# Fitting a minibinder to an AIG2-like domain

A tryptophan sits on a loop at this binding site, offering its broad aromatic ring near a proline and a neighboring arginine and glutamate. It belongs to the target, a gamma-glutamylcyclotransferase AIG2-like domain-containing protein from Verrucomicrobiota.

The target sequence, possibly one domain of the protein: MSSQFLFAYGTLKSDQPEHAQHCTPPISVTPAQAPGTLWRLREGYPILEIDPAATVLDASKDLAADWQNALELEQAGDAPNQAGKWIEGELFEYPLDNRVLHKMDTWENFIPGVKSPYQRRVIWVKDHTGADRIAWAYVCYSPPNWATMLQETSWKG

The starting 70-residue minibinder: SNYFADITEMELEILLEQIILNFPDRDPDEIERRLYRAKENGTIDELLRELGMGPGHSRAVVRWKAEQLQ

Folding the sequences together gives this model.
Amino acid sequence: MSSQFLFAYGTLKSDQPEHAQHCTPPISVTPAQAPGTLWRLREGYPILEIDPAATVLDASKDLAADWQNALELEQAGDAPNQAGKWIEGELFEYPLDNRVLHKMDTWENFIPGVKSPYQRRVIWVKDHTGADRIAWAYVCYSPPNWATMLQETSWKG
Amino acid sequence: SNYFADITEMELEILLEQIILNFPDRDPDEIERRLYRAKENGTIDELLRELGMGPGHSRAVVRWKAEQLQ
Repeated sequence: MSSQFLFAYGTLKSDQPEHAQHCTPPISVTPAQAPGTLWRLREGYPILEIDPAATVLDASKDLAADWQNALELEQAGDAPNQAGKWIEGELFEYPLDNRVLHKMDTWENFIPGVKSPYQRRVIWVKDHTGADRIAWAYVCYSPPNWATMLQETSWKG
Repeated sequence: SNYFADITEMELEILLEQIILNFPDRDPDEIERRLYRAKENGTIDELLRELGMGPGHSRAVVRWKAEQLQ
């Protein structure tokens, strides 16, 4: 039984008021961490900045094919050592269905091939046991210039 | 609240395009009518939330995209 996972760190975390309306209900929700830095946009939303070395692959139009490719890369390689902060979030488990992230993509303004301040990528994370896993996440390599760096490792809202 | 007060015509065109791209199964003329009605009424923020369009659709992001075109 194959599943795919999304790392949620911001407005769509399970304790956030927008979660139920904008997420397909996940099979499971468990704590997780990703290496990076949170930035607050002036409008009151977060963006997660990561080192490009933490990226496994970029999203295409074919979610299921992307995840299968990412699993092959996971099996073939090791998570890179990441210095710095670890950001608290959640892993959302989903079936391998091309439509399960559609609402979240709309919420985050992600369209494959369209320029935006952040993009959906498969990245290395740590699951609740501390093991290295891969997950989808909405991330940037460089925060927009109107963002303010947060010292906190968890988005509170 | 109206974060899109004084939205420029270029910004409005960019926002319209983003909505159309996010809803390829919907009639783009209907989307346009809804957006322009929301602009007239000062309710673009409410329209975006109704459509499930969150932080990636902020006025600041629209402006950033407009600047990329120059």

That tryptophan is target Trp146. Initially, the binder's fourth helix laid Ala60 and Trp64 against it, while the first helix reached target Asn109 and Ile111. Every structure and outcome here reflects how a prediction model saw the interface, and none was measured in a lab.

## Helix 1 and the loop before helix 4

Step 1, p.Gln18Asn, was predicted to improve binding and became the current lead. This helix 1 residue hydrogen-bonded to target Asn109 both before and after being shortened. Binder His57 gained a bond to Asn109 too, while binder Lys65 lost one to the backbone of target Lys115. The shorter amide may have let both helices share Asn109 more comfortably.

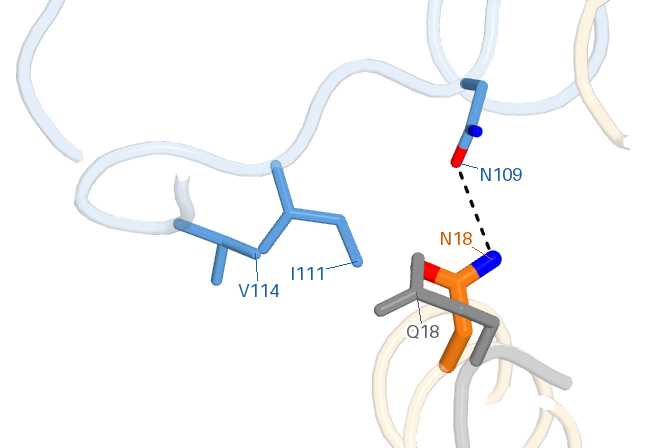
The p.Gln18Asn edit, with the old side chain in gray, the new in orange, and target Asn109, Ile111 and Val114 in blue. Here and below, any dashes link polar atoms that lie close in one sampled model; only those that persist from model to model count as bonds in the text.

In step 2, p.Met53Ile/p.Gly54Ile scored below the current lead. Both loop isoleucines found partners, Ile53 against target Thr106 and Asn109, and Ile54 against target Tyr45 and Trp107. But the binder shifted, its Pro55 left those two aromatic rings, and its Asn18 lost the Asn109 bond. The branched side chains may have gained contacts by displacing better ones.

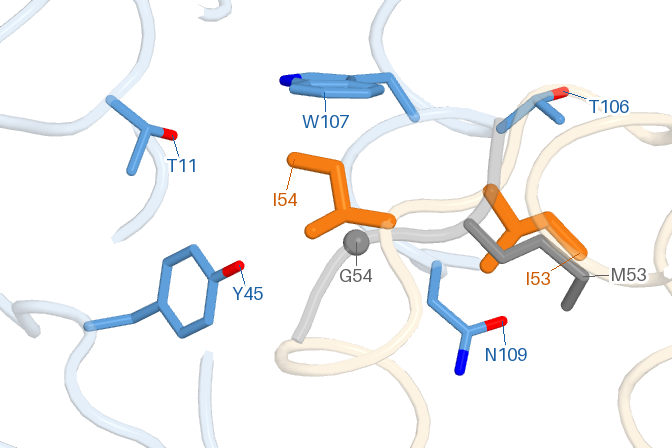
The p.Met53Ile/p.Gly54Ile edits beside target Tyr45, Thr106, Trp107 and Asn109.

## The middle of helix 4

Step 3, p.Ser58Asn/p.Ala60Gln, was predicted to be harmless but brought no gain, so it was not kept. Binder position 58 swapped a hydrogen bond to target Glu43 for one to Asn109, and the longer Gln60 reached target Leu41 as well as Trp146. Binder Arg63 came near target Arg42, where repulsion may have offset any benefit.

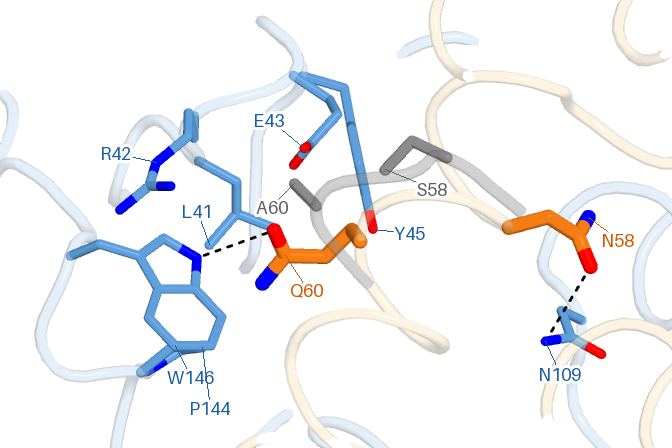
The p.Ser58Asn/p.Ala60Gln edits, with the old binder overlaid on the new pose, near target Leu41, Glu43, Asn109 and Trp146.

With p.Ala60Ser, step 4 was predicted to impair binding. Serine stayed against target Trp146 and added hydrogen bonds to target Glu43, yet binder Asn18 and His57 both lost theirs to Asn109. A new polar contact must repay the cost of shedding water, and these apparently did not make up for the losses.

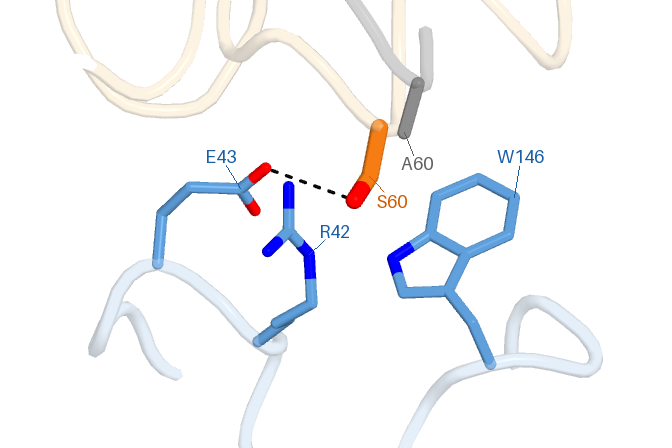
The p.Ala60Ser edit with target Arg42, Glu43 and Trp146.

## Around target Thr106

Step 5 introduced p.Leu51Ser, which scored far below the current lead. Leu51, on helix 3, had only grazed target Thr106, but with serine the binder could not be placed reliably. So slight a contact cannot explain this; perhaps the leucine supported the binder's own fold.

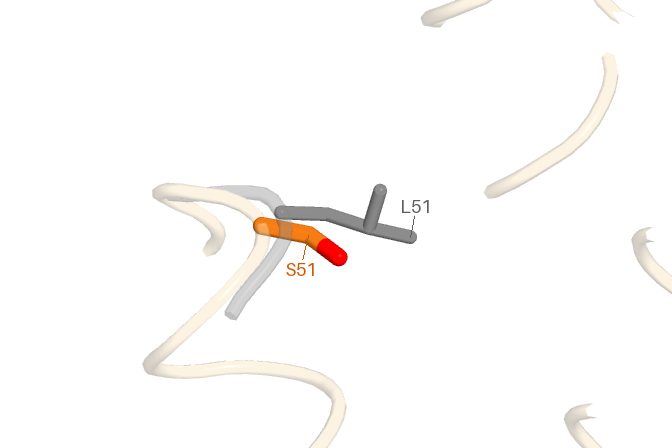
The p.Leu51Ser edit, with no target residue near enough to draw.

Step 6, p.Asn22Arg, was predicted to be very harmful. On helix 1, Asn22 had hydrogen-bonded to target Thr106 and rested against Ile111. Arginine left the binding arrangement uncertain, possibly because a long, charged side chain fitted poorly beside that hydrophobic isoleucine.

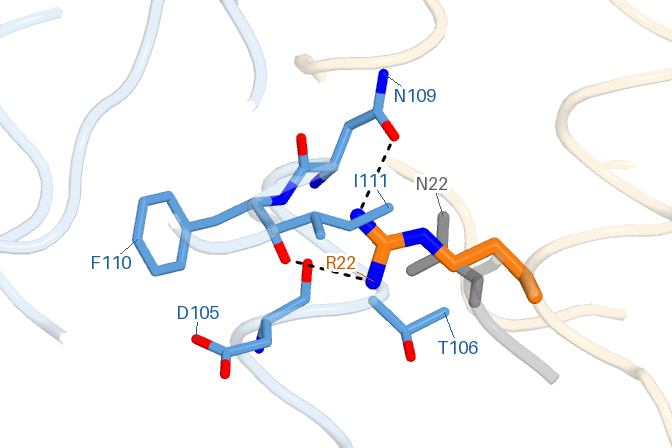
The p.Asn22Arg edit near target Thr106, Asn109 and Ile111.

## Between target Pro117 and Trp146

In step 7, p.Ala60Ile/p.Trp64Asp scored far below the current lead. Both original residues had touched target Trp146, and Trp64 had also covered target Lys115, Ser116 and Pro117. No dependable complex emerged, and this pair alone could not show which edit was responsible.

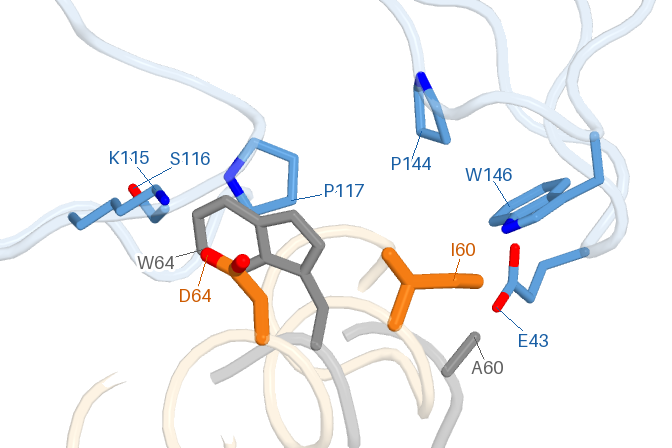
The p.Ala60Ile/p.Trp64Asp edits with target Glu43, Lys115, Pro117 and Trp146.

Step 8, p.Trp64Asn, was predicted to impair binding severely. The small amide still met target Trp146 but no longer reached the target loop from Lys115 to Pro117. This suggested that the tryptophan had served as a bridge between two loops.

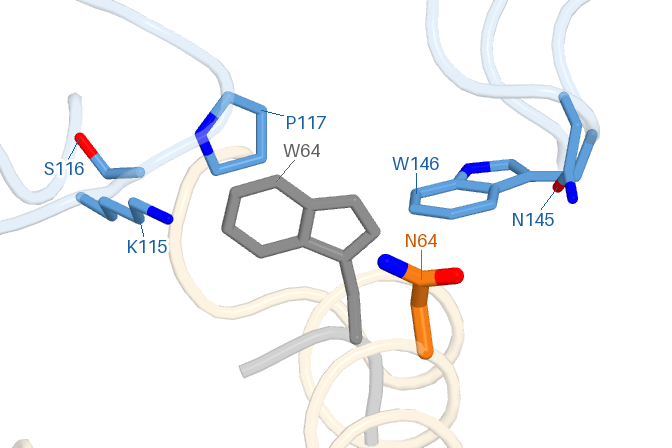
The p.Trp64Asn edit beside target Lys115, Ser116, Pro117 and Trp146.

On its own in step 9, p.Trp64Asp scored far below the current lead. Aspartate likewise kept only target Trp146, and binder Asn18 and His57 lost their bonds to Asn109. This edit was therefore enough for a large drop without the isoleucine of step 7.

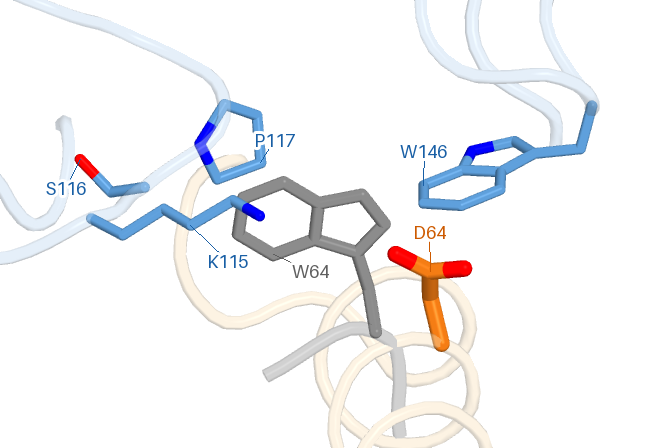
The p.Trp64Asp edit beside target Lys115, Ser116, Pro117 and Trp146.

Step 10 brought p.Trp64Phe, predicted to be very harmful. Where tryptophan had spanned both target loops, phenylalanine yielded no trustworthy placement of the binder. An aromatic ring alone seemed insufficient, pointing to the size and shape of tryptophan's fused rings.

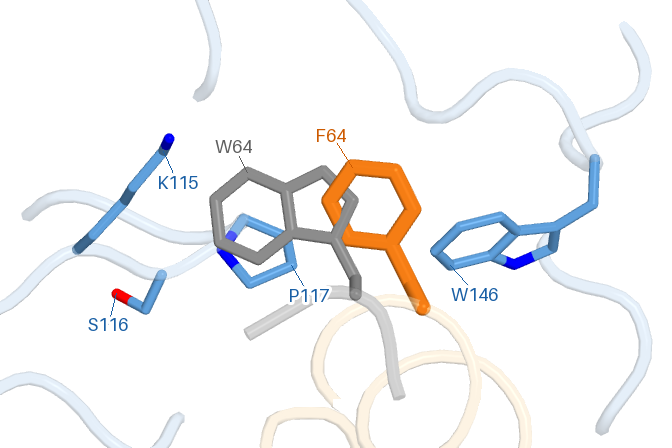
The p.Trp64Phe edit beside target Lys115, Ser116, Pro117 and Trp146.

## Target Asn109 and the Arg42–Glu43 pair

Step 11, p.Asn18His/p.Val61Ser, was predicted to be helpful, and both edits entered the current lead. His18 kept the hydrogen bond to target Asn109 while adding packing against it and Ile111. Ser61 gave up valine's contact with target Trp146, stayed on Pro117 and bonded to Asn109. Binder His57 also settled against target Tyr45, Trp107 and Glu108. Either edit, or both, could have supplied the gain.

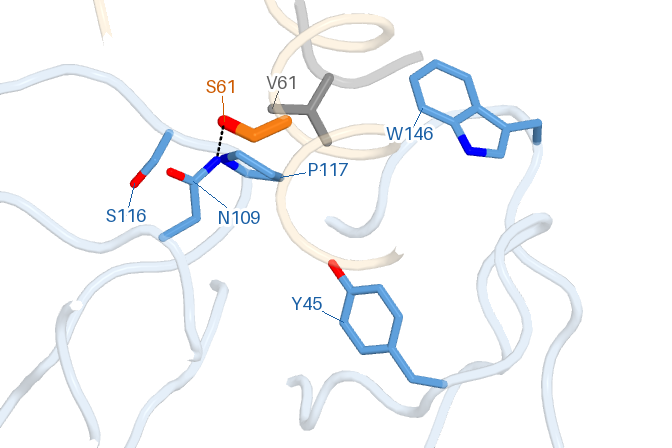
The p.Val61Ser edit with target Asn109, Pro117 and Trp146.

In step 12, p.Phe23Asp/p.Arg63Glu scored far below the current lead. Binder Arg63 had formed a salt bridge with target Glu43 while sitting near the like-charged Arg42; glutamate reversed that attraction and repulsion. Binder Phe23, in a loop, had only brushed target Thr106, and aspartate made no lasting contact. These changes did not clearly explain so large a drop.

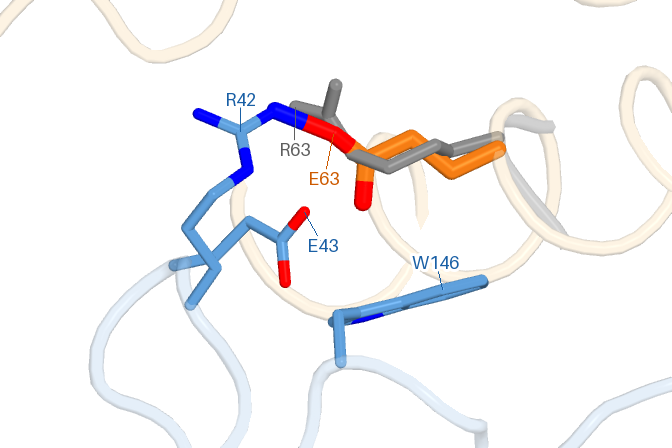
The p.Arg63Glu edit with target Arg42, Glu43 and Trp146.

Step 13, p.Asn22His, scored above the current lead and was carried forward. By then Asn22 simply leaned on target Ile111. Histidine preserved that contact and added both packing and a hydrogen bond with target Asn109. A compact polar ring plausibly suited this spot, where an amide lies beside a hydrophobic side chain.

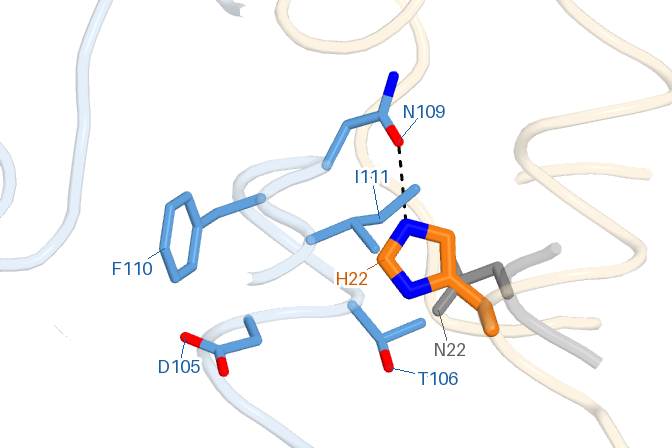
The p.Asn22His edit near target Thr106, Asn109 and Ile111.

Step 14, p.His18Asp, was predicted to impair binding. Aspartate still hydrogen-bonded to target Asn109 but lost Ile111. The binder shifted, and its His57 left target Tyr45 and Trp107. The hydrogen bond thus appeared to be only part of what His18 contributed.

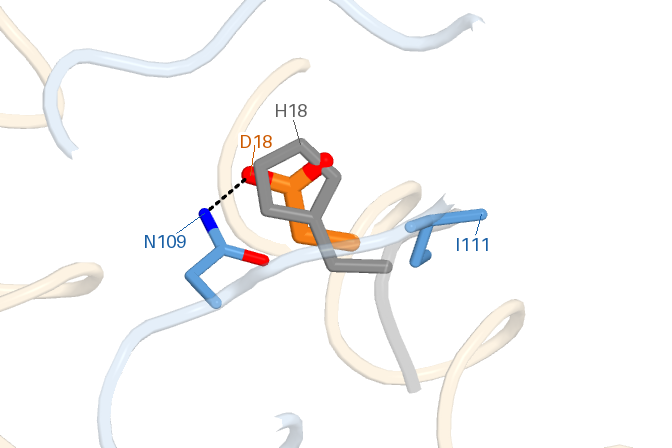
The p.His18Asp edit with target Asn109 and Ile111.

## Along target Tyr45, Thr106 and Trp107

Step 15 combined p.His18Leu/p.Gly54Phe and scored below the current lead. Leucine, whose side chain cannot hydrogen-bond, only skimmed target Asn109 and Ile111. Phe54 kept the backbone bond to target Trp107 and lay against it and Tyr45, but binder Pro55 lost Trp107, as in step 2. The two edits' effects could not be separated.

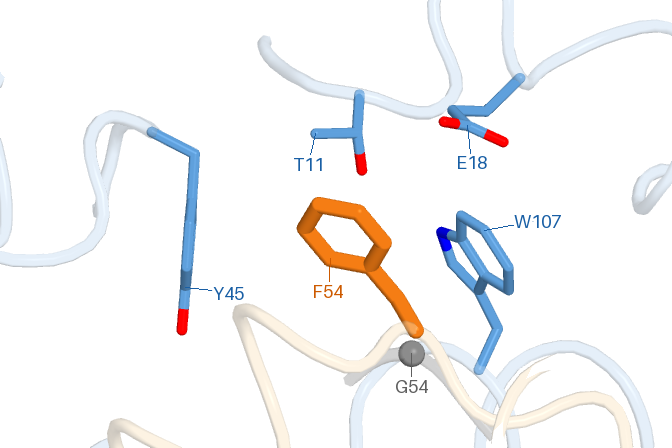
The p.Gly54Phe edit with target Thr11, Glu18, Tyr45 and Trp107.

In step 16, p.Arg49Glu/p.His57Ser scored about level with the current lead, which stayed in place. Binder position 49 lost its salt bridge to target Glu18. Ser57 remained against target Tyr45 and Glu108 and hydrogen-bonded to the Trp107 backbone. Neither the salt bridge nor the histidine ring looked essential, although opposing effects could have cancelled.

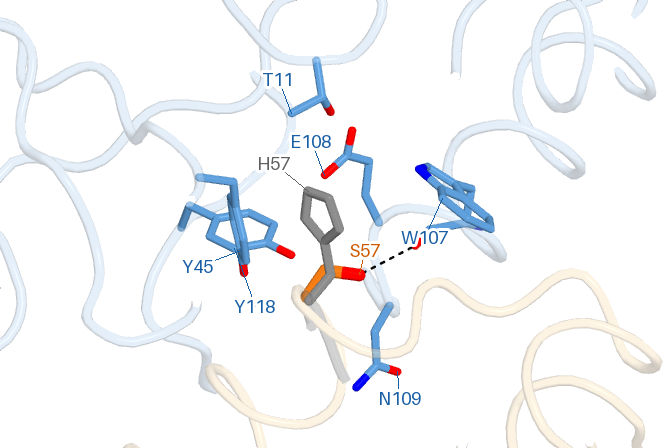
The p.His57Ser edit among target Tyr45, Trp107 and Glu108.

Step 17, p.Gly56Pro/p.Ser61Val, was predicted to be roughly neutral and was not adopted. Proline pressed against target Glu43 and Tyr45, which glycine had scarcely reached, and valine added target Asn109 and Tyr118 to serine's Pro117 contact. Restoring valine without apparent cost hinted that His18 mattered more in step 11, though the proline clouded that comparison.

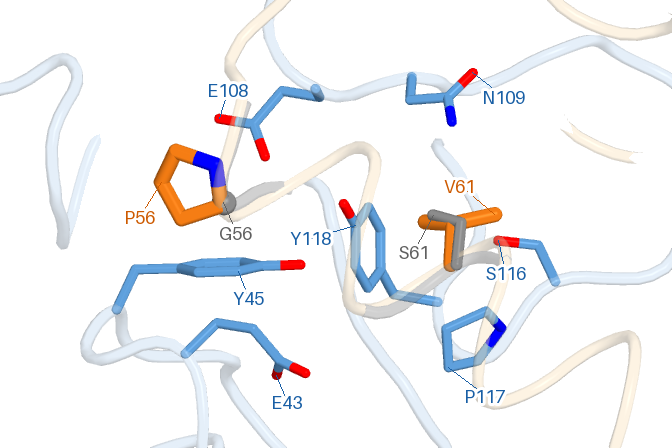
The p.Gly56Pro/p.Ser61Val edits with target Glu43, Tyr45, Asn109, Pro117 and Tyr118.

For p.His57Leu in step 18, predicted binding hardly changed, and histidine was retained. Leucine touched the same target residues, Tyr45, Trp107 and Glu108, suggesting that this position did not need histidine's polar atoms.

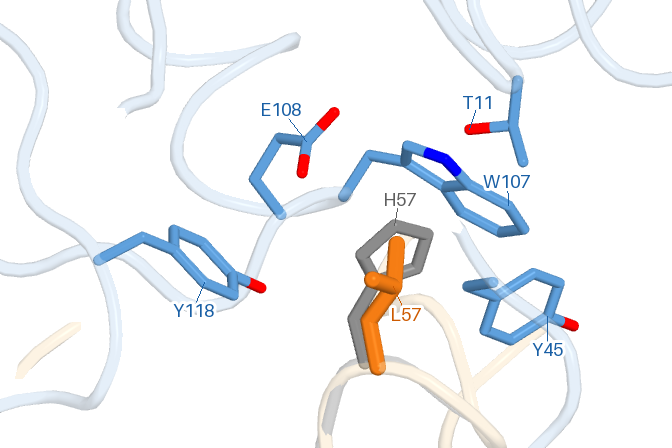
The p.His57Leu edit among target Tyr45, Trp107 and Glu108.

Step 19, p.Phe23His, scored far below the current lead. Both rings made only glancing contact with target Thr106, although binder His18 lost its packing on Ile111. The contacts explained little. Together with step 12, the result suggested that hydrophobic Phe23 helped hold the binder in shape.

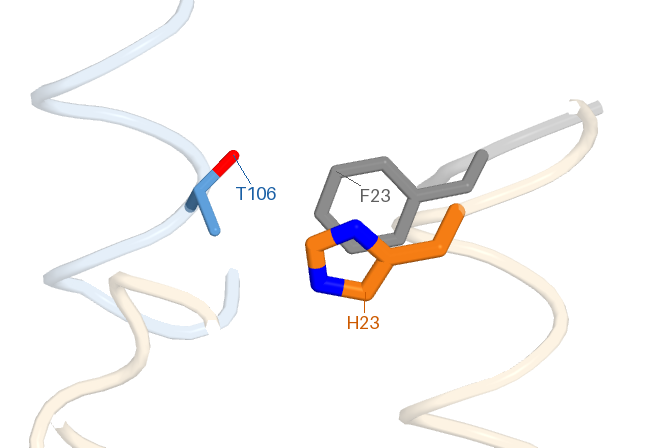
The p.Phe23His edit beside target Thr106.

## The whole interface

The best design came from step 13: SNYFADITEMELEILLEHIILHFPDRDPDEIERRLYRAKENGTIDELLRELGMGPGHSRASVRWKAEQLQ

It carried p.Gln18His/p.Asn22His/p.Val61Ser relative to the starting binder, scored far above it, and had a confidently predicted interface.

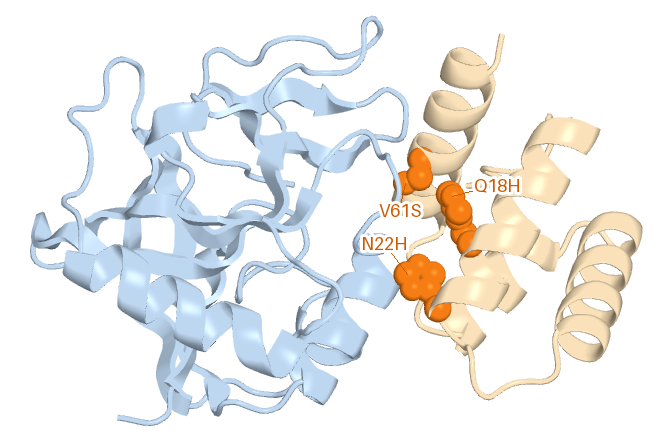
The final complex, with the target in pale blue, the binder in pale orange and side chains changed from the start as orange spheres.

The predictions favored two anchors. One was binder Trp64, spanning target Trp146 and the Lys115–Pro117 loop, where every replacement tried fared much worse. The other was the pair of histidines at binder positions 18 and 22, compact rings able to hydrogen-bond to target Asn109 while packing against Ile111.

Between these anchors, the favored designs kept binder Gly54 bonded to the backbone of target Trp107, although bulkier residues there were tried only alongside other edits. Binder position 57 accepted histidine or leucine, and position 60 did better with alanine than serine. The predictions argued against arginine at binder position 22, aspartate at 18, and polar replacements for binder Phe23 or Leu51, hydrophobic residues that mattered despite hardly meeting the target.